# Nanobody substitutions against Taylorella TASI_0234

The starting design is a nanobody that sits against the UPF0102 protein TASI_0234 from Taylorella, mainly using CDR2, CDR3 and part of its framework. All structures and binding outcomes here come from computation, not experiment.

Target: MTYTQTLPKLQLNSPAQRTGYQYETKARNFLESHGLEFLEQNLRCKVGEIDLLMTDGFELVFVEVRYRKQANFGNGLESISFRKLKRFRMTATYLLPSIKASYPHVKNYQMRFDVVYIDGVAGAESMDWIKNILQ

Starting nanobody: ELQLVESGGGLVQAGGSLTVSCAASGRALSEFVTGWSRQAPGKERELVAVIMPGGFIEYADTVKGRFTISRDNAKNTLYLQMNSLKPEDTAMYYCAALDMGPDGPEYWGQGTQVTVSG

Computed backbone of the complex, before any changes:
């Protein structure tokens, strides 16, 4: 039995949101090349956002994508904070029932939190993938 | 439960170095996301360095390259080595730990003052 449910998505209403989406797409392609399977991009709810939702075997992987600022006018990386880490975990927990409703096959998967850092200029970016940052 | 006690603060001249320590008791620091926060007069508290339970380290841009966080699990102690200190690094420095559970609490020490003159 299959059912489909619309997951909440961030609307791309600004240049910064569209730029972030493009870097998230680059991170998605990188992760797929390493064997992860894509479920969703750019999920949003009232408590926060999830950049990418992937699976890796029997793990449901919540991915935050960060791009490191160059010395000029690029997007800056946000400062680390306990508030942001808590929000990342809380957002995933808030969305989990909707995710399981939309993707019943992941109902018993373990949650995993990963970060992908993107560094460098367009067309020559490097990726640094840190798995399981909250565990 | 987890208790955190900072030490090592003091007065240092600009360009100098200082290491602050955080002795933990009750539980192992390796169970937590651990880090150092600072609060300057009239400013919000900001996390400047963090170690994830798995060992991944992240720094705020304002201290990257100058500060080094480390954790000694055998001593249950967290360190922050601060080099090339600037007057704007003057702040109360707090040791912090975040329990990874869904409703996990934050633990904070009482702080140690670092004052950079010049």
């Amino acid at each position: 039995m299959t059912y489909t449910q619309t997951l909440p998505k961030l609307q791309l209403n600004s240049p910064a949101q569209r730029t972030g989406y493009q870097y998230e797409t680059k991170a998605r392609n990188f992760l797929e090349s390493h064997g992860l399977e894509f479920l969703e991009q750019n999920l949003r709810c009232k408590v926060g956002e999830i950049d990418l939702l992937m699976t890796d075997g029997f793990e449901l992987v919540f991915v935050e994508v960060r791009y490191r600022k160059q010395a000029n006018f690029g997007n800056g990386l946000e400062s680390i904070s306990f508030r942001k880490l808590k929000r990342f975990r809380m957002t995933a927990t808030y969305l989990l029932p909707s995710i399981k409703a939309s993707y019943p096959h992941v109902k018993n998967y373990q949650m995993r939190f990963d970060v992908v850092y993107i560094d460098g200029v367009a067309g020559a970016e490097s990726m640094d993938w840190i798995k399981n940052i909250l565990q | 439960e987890l208790q955190l006690v900072e030490s090592g603060g003091g007065l240092v001249q600009a360009g100098g170095s200082l290491t602050v320590s955080c002795a933990a008791s009750g539980r192992a620091l390796s169970e937590f996301v651990t880090g150092w926060s600072r609060q300057a007069p009239g400013k919000e508290r900001e996390l400047v360095a963090v170690i994830m339970p798995g060992g991944f380290i992240e720094y705020a841009d304002t201290v990257k390259g100058r500060f080094t966080i480390s954790r000694d699990n055998a001593k249950n102690t967290l360190y922050l080595q601060m080099n090339s200190l600037k007057p704007e690094d003057t702040a109360m420095y707090y040791c912090a730990a975040l329990d990874m559970g869904p409703d996990g609490p934050e633990y904070w020490g009482q702080g140690t003052q670092v004052t950079v003159s010049g």

Numbering is sequential along each chain, with no antibody scheme. Binder residues V33, L47, A96, L98 and E106 surround F82 on a target helix, and E106 forms a salt bridge with target K86. In CDR2, F56 and E58 meet the target's strands, while the CDR3 backbone hydrogen-bonds to target R89.

Each design modifies the baseline, meaning the best nanobody so far.

## F56W+E106I

Binder F56 rests on target Y117 and I130, while E106 meets target F82 and K86. Replacing both is predicted to destabilize the complex. No reliable pose emerges. Losing the salt bridge or crowding position 56 could each be responsible.

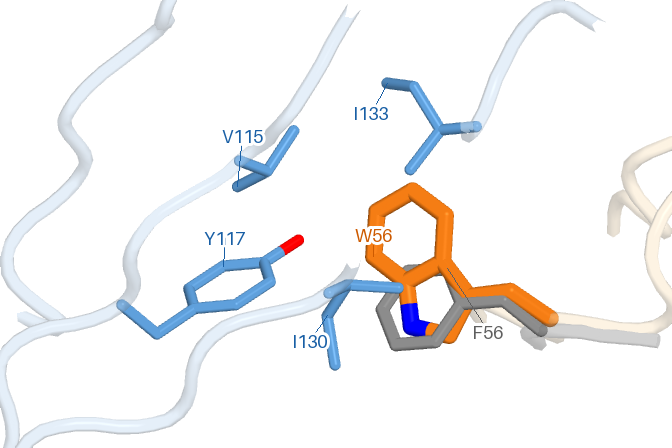
F56W near target Y117 and I130, with the old side chain gray, the new one orange and target residues blue. Only one of the repeated predictions is pictured each time, with dashes for its possible hydrogen bonds; the text goes by what most predictions agree on, which may be fewer bonds.

## E58L

Binder E58 forms a salt bridge with target R66, hydrogen-bonds to Y117 and touches I80. With leucine, predicted affinity decreases. The pose is uncertain, but leucine can make neither polar interaction, which probably explains the loss.

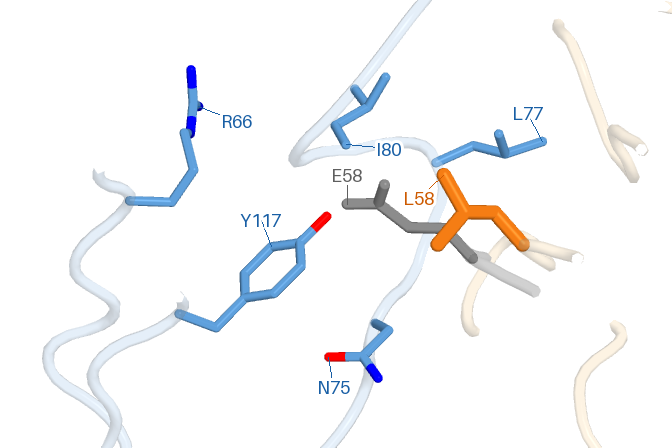
E58L beside target R66, I80 and Y117.

## F56I+A97Y

Binder F56 covers target Y117 and I130, whereas A97 only grazes target F82. This design is a poorer predicted binder. It has no dependable placement, and the effects of removing one ring and adding another cannot be separated.

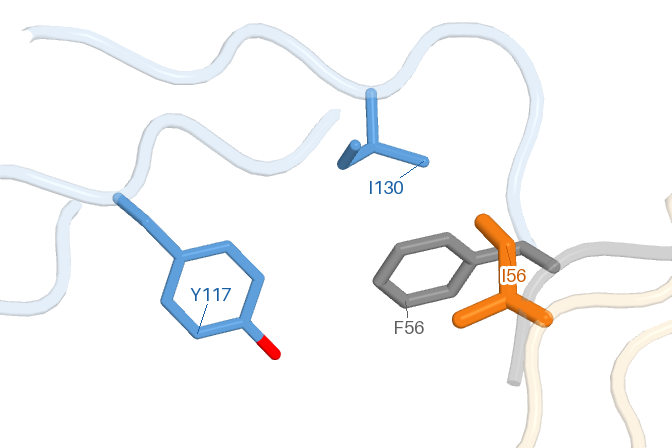
F56I beside target Y117 and I130.

## L98M+G101Q

Binder L98 lies against target F82 and K86, and the G101 backbone hydrogen-bonds to target R89. Together, the substitutions decrease predicted affinity. The geometry is unresolved: methionine may fit less well, or the loop may need glycine's flexibility.

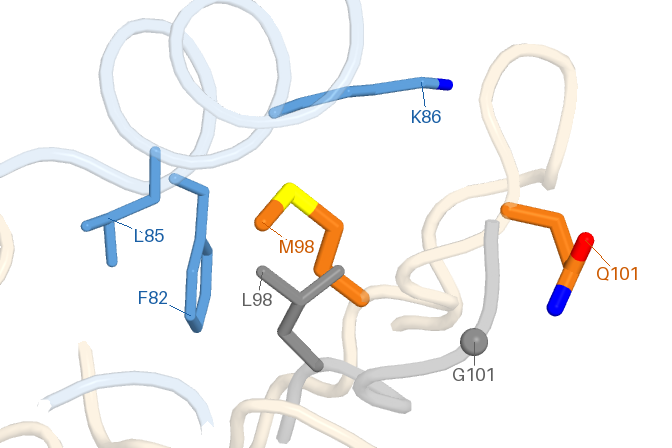
L98M+G101Q with target F82, L85 and K86.

## L98I

Here binder L98, which contacts target F82 and K86, changes alone. Isoleucine is predicted to destabilize the complex. Its contacts cannot be trusted, but since the two residues are isomers, shape probably matters as well as hydrophobicity.

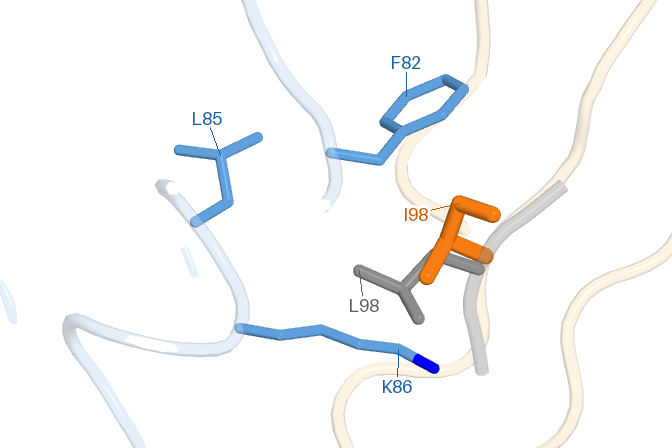
L98I near target F82, L85 and K86.

## M100V

Binder M100 touches target L134 and hydrogen-bonds through its backbone to R89. Valine makes a poorer predicted binder, so the starting design remains the baseline. No clear pose results, though a short, branched side chain might struggle to reach target L134.

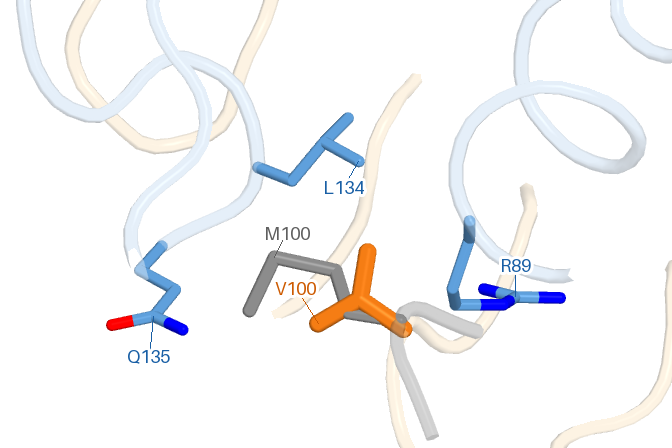
M100V overlaid on the earlier design's pose, near target R89 and L134.

## G54N

Binder G54, in CDR2, only brushes target Q135. With asparagine, predicted affinity increases, and G54N joins the baseline.

N54 hydrogen-bonds to the backbone of target K131 and rests against N132 and I133. A small amide seems well suited to this accessible backbone, apparently outweighing the loss of binder V33's packing against target F82.

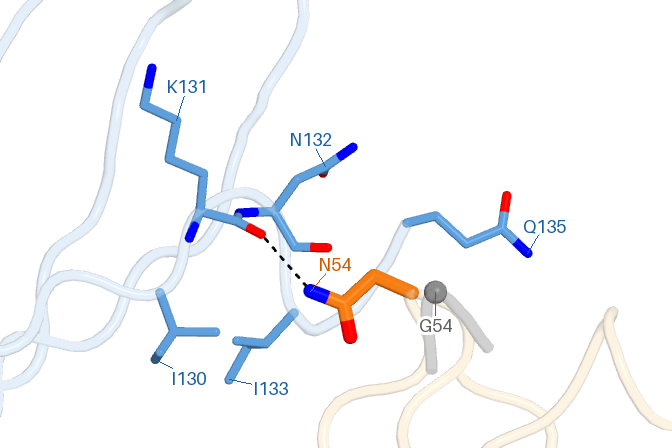
G54N beside target K131, N132 and I133.

## N54E+L98F

Binder N54 hydrogen-bonds to the target's K131 backbone, and L98 contacts target F82 and K86. Changing both is predicted to destabilize the complex greatly. No convincing pose remains. Glutamate's side chain cannot donate a hydrogen bond and phenylalanine may crowd the helix, but neither effect is isolated.

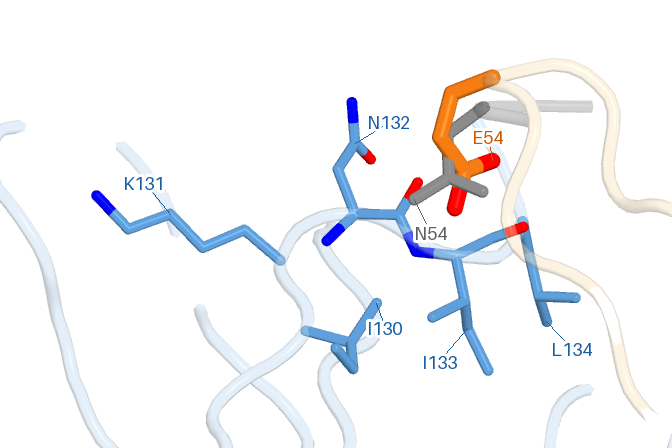
N54E overlaid on the earlier design's pose, near target K131, N132 and I133.

## F56N+L98M

Binder F56 sits against target Y117 and I130, and L98 against target F82 and K86. The result is a much poorer predicted binder. Its placement is uncertain, but disturbing two hydrophobic contacts at once is a plausible cause.

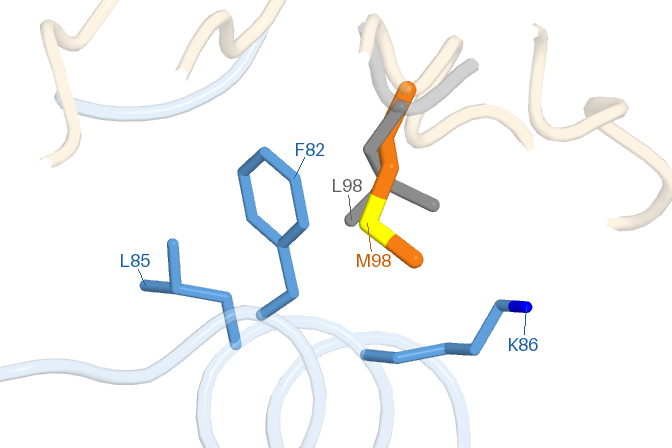
L98M near target F82, L85 and K86.

## M100W

In this baseline, binder M100 touches target R89 and L134, with a backbone hydrogen bond to R89. Tryptophan decreases predicted affinity.

Its ring also reaches target L85, K86 and F88, and binder V33 regains contact with target F82, but the hydrogen bond disappears. Accommodating the ring may shift the loop unfavorably, despite the broader contact.

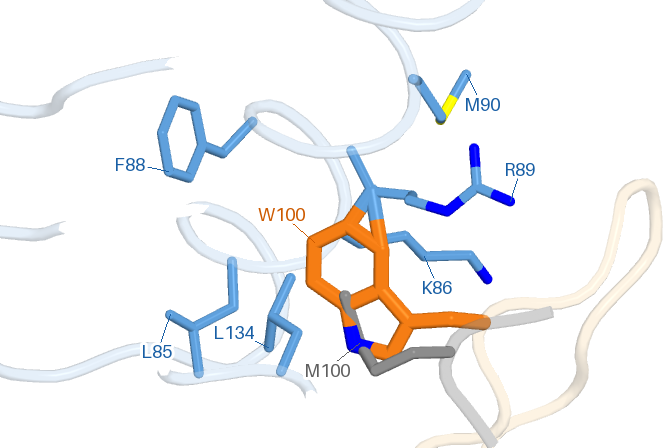
M100W among target L85, K86, F88, R89 and L134.

## P53L

Binder P53 leans on target L134. Leucine is predicted to stabilize the complex and is carried forward with G54N.

L53 contacts target L134 and Q135 and makes a backbone-to-backbone hydrogen bond with I133. Proline lacks a backbone NH and restricts the chain, so replacing it plausibly permits this pairing. Elsewhere, binder D61 gains a salt bridge with target R68.

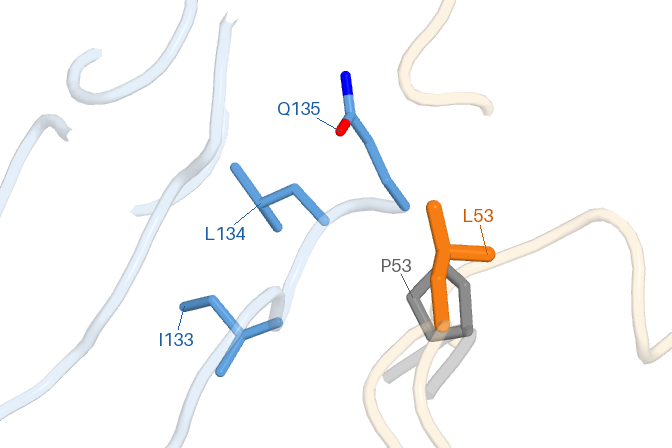
P53L alongside target I133, L134 and Q135.

## V33W

Binder V33 now makes only glancing contact with target F82 and L85. With tryptophan, predicted affinity decreases sharply. The nanobody cannot be placed reliably, perhaps because the gap beside the helix is too small for the ring.

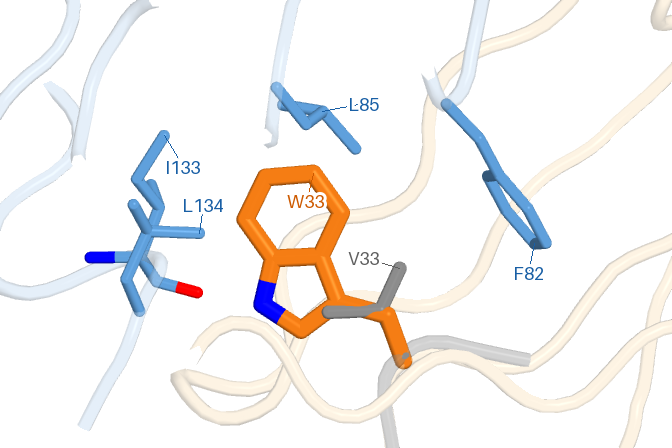
V33W overlaid on the earlier design's pose, near target F82 and L85.

## E31D

Binder E31, in CDR1, has no consistent target contact. Predicted affinity is essentially unchanged with aspartate, and the baseline keeps E31.

D31 is similarly unengaged, as expected for a conservative change outside the interface. The salt bridge between binder D61 and target R68 disappears, suggesting that it contributes little.

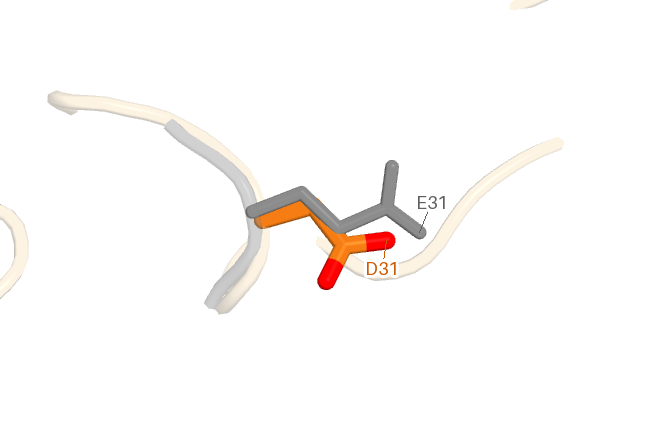
E31D, with no target residue close enough to draw.

## T34V+G104L

Binder T34 makes no lasting target contact, and G104 just skims target K86. This design is a better predicted binder, and both substitutions enter the baseline.

V34 stays unengaged, while L104 lies against target K86, R89 and M90. Binder W108 loses contact with target F82. Lysine and arginine have long hydrocarbon stems that, with methionine, can cradle leucine. That may explain the gain, although a contribution from T34V cannot be excluded.

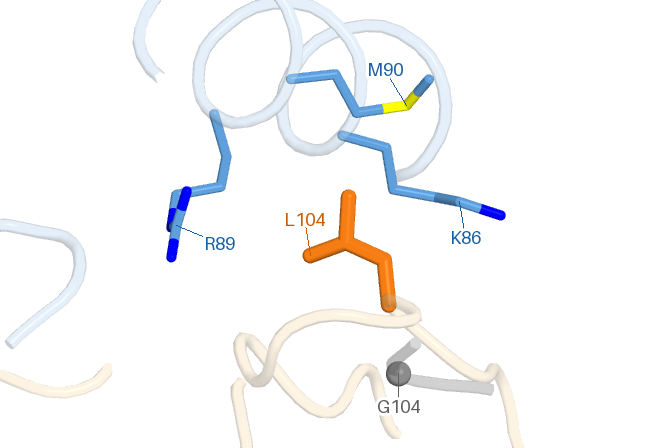
G104L against target K86, R89 and M90.

## N54H

Binder N54 hydrogen-bonds to the backbone of target K131 and touches N132 and I133. Histidine is predicted to destabilize the complex.

H54 keeps only the I133 contact. Binder L53 loses its hydrogen bond to target I133 and its packing against L134, and binder L98 loses target L85. Although binder M100 recovers its backbone bond to target R89, the bulkier ring appears to disrupt CDR2's fit.

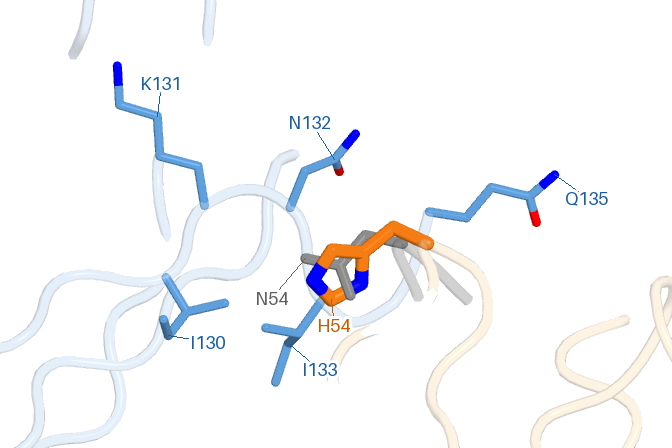
N54H near target K131, N132 and I133.

## F56I

Binder F56, spanning target Y117 and I130, now changes alone. Predicted affinity decreases.

I56 reaches only target I130. Binder N54 gains a hydrogen bond to the target's N132 backbone, but L53 loses its bond to target I133. The flat aromatic ring probably bridges the two strand residues better than isoleucine can.

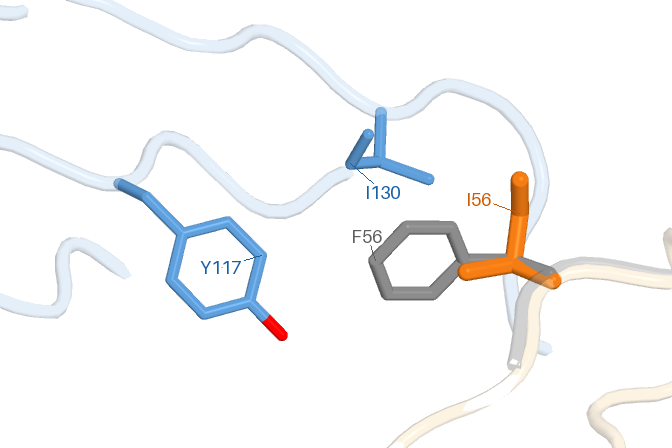
F56I with target Y117 and I130.

## Y59W+L98P

Binder Y59 lightly contacts target I80, while L98 nestles against target F82, L85 and K86. The pair yields a far poorer predicted binder.

W59 has no steady partner, and P98 retains only target F82. Binder L104 loses its packing on the helix, although it gains a backbone hydrogen bond to target K86 and binder M100 picks up target L85 and K86. Proline may reshape CDR3, but its effect is not separated from that of Y59W.

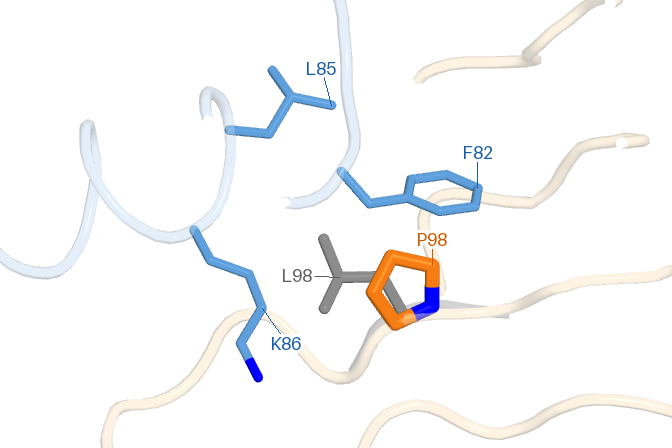
L98P near target F82, L85 and K86.

## The best design: T34V+P53L+G54N+G104L

With these four substitutions, the top-ranked nanobody is a far better predicted binder than the starting design, and its interface is modelled with confidence.

Final nanobody: ELQLVESGGGLVQAGGSLTVSCAASGRALSEFVVGWSRQAPGKERELVAVIMLNGFIEYADTVKGRFTISRDNAKNTLYLQMNSLKPEDTAMYYCAALDMGPDLPEYWGQGTQVTVSG

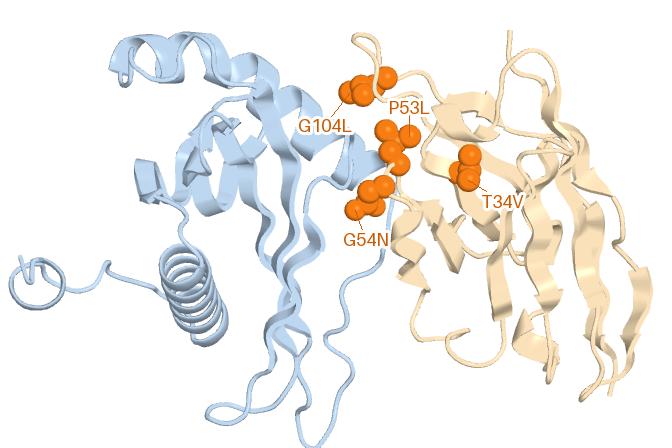
The final complex, with the target pale blue, the binder pale orange and the side chains of T34V+P53L+G54N+G104L as orange spheres.

## What this target wants

Along the target helix, the predictions favor well-fitted hydrophobic side chains. Binder L47, A96 and L98 enclose target F82, binder V50 and M52 cover target I80 and L85, and binder L104 lies across target K86, R89 and M90.

At the target's C-terminal end, they favor hydrogen bonds to the backbone, supplied by binder L53 and the small amide of N54, with flexible M100 against target L134. The strands favor phenylalanine at binder position 56. Binder E58 and E106 complement target R66 and K86, respectively, though only E58 is tested alone.

The predictions argue against removing those charges, replacing binder L98 even with isoleucine, enlarging N54, shortening M100 to valine or putting tryptophan at binder positions 33 or 100. Added bulk appears to help only where the surrounding fit is largely preserved.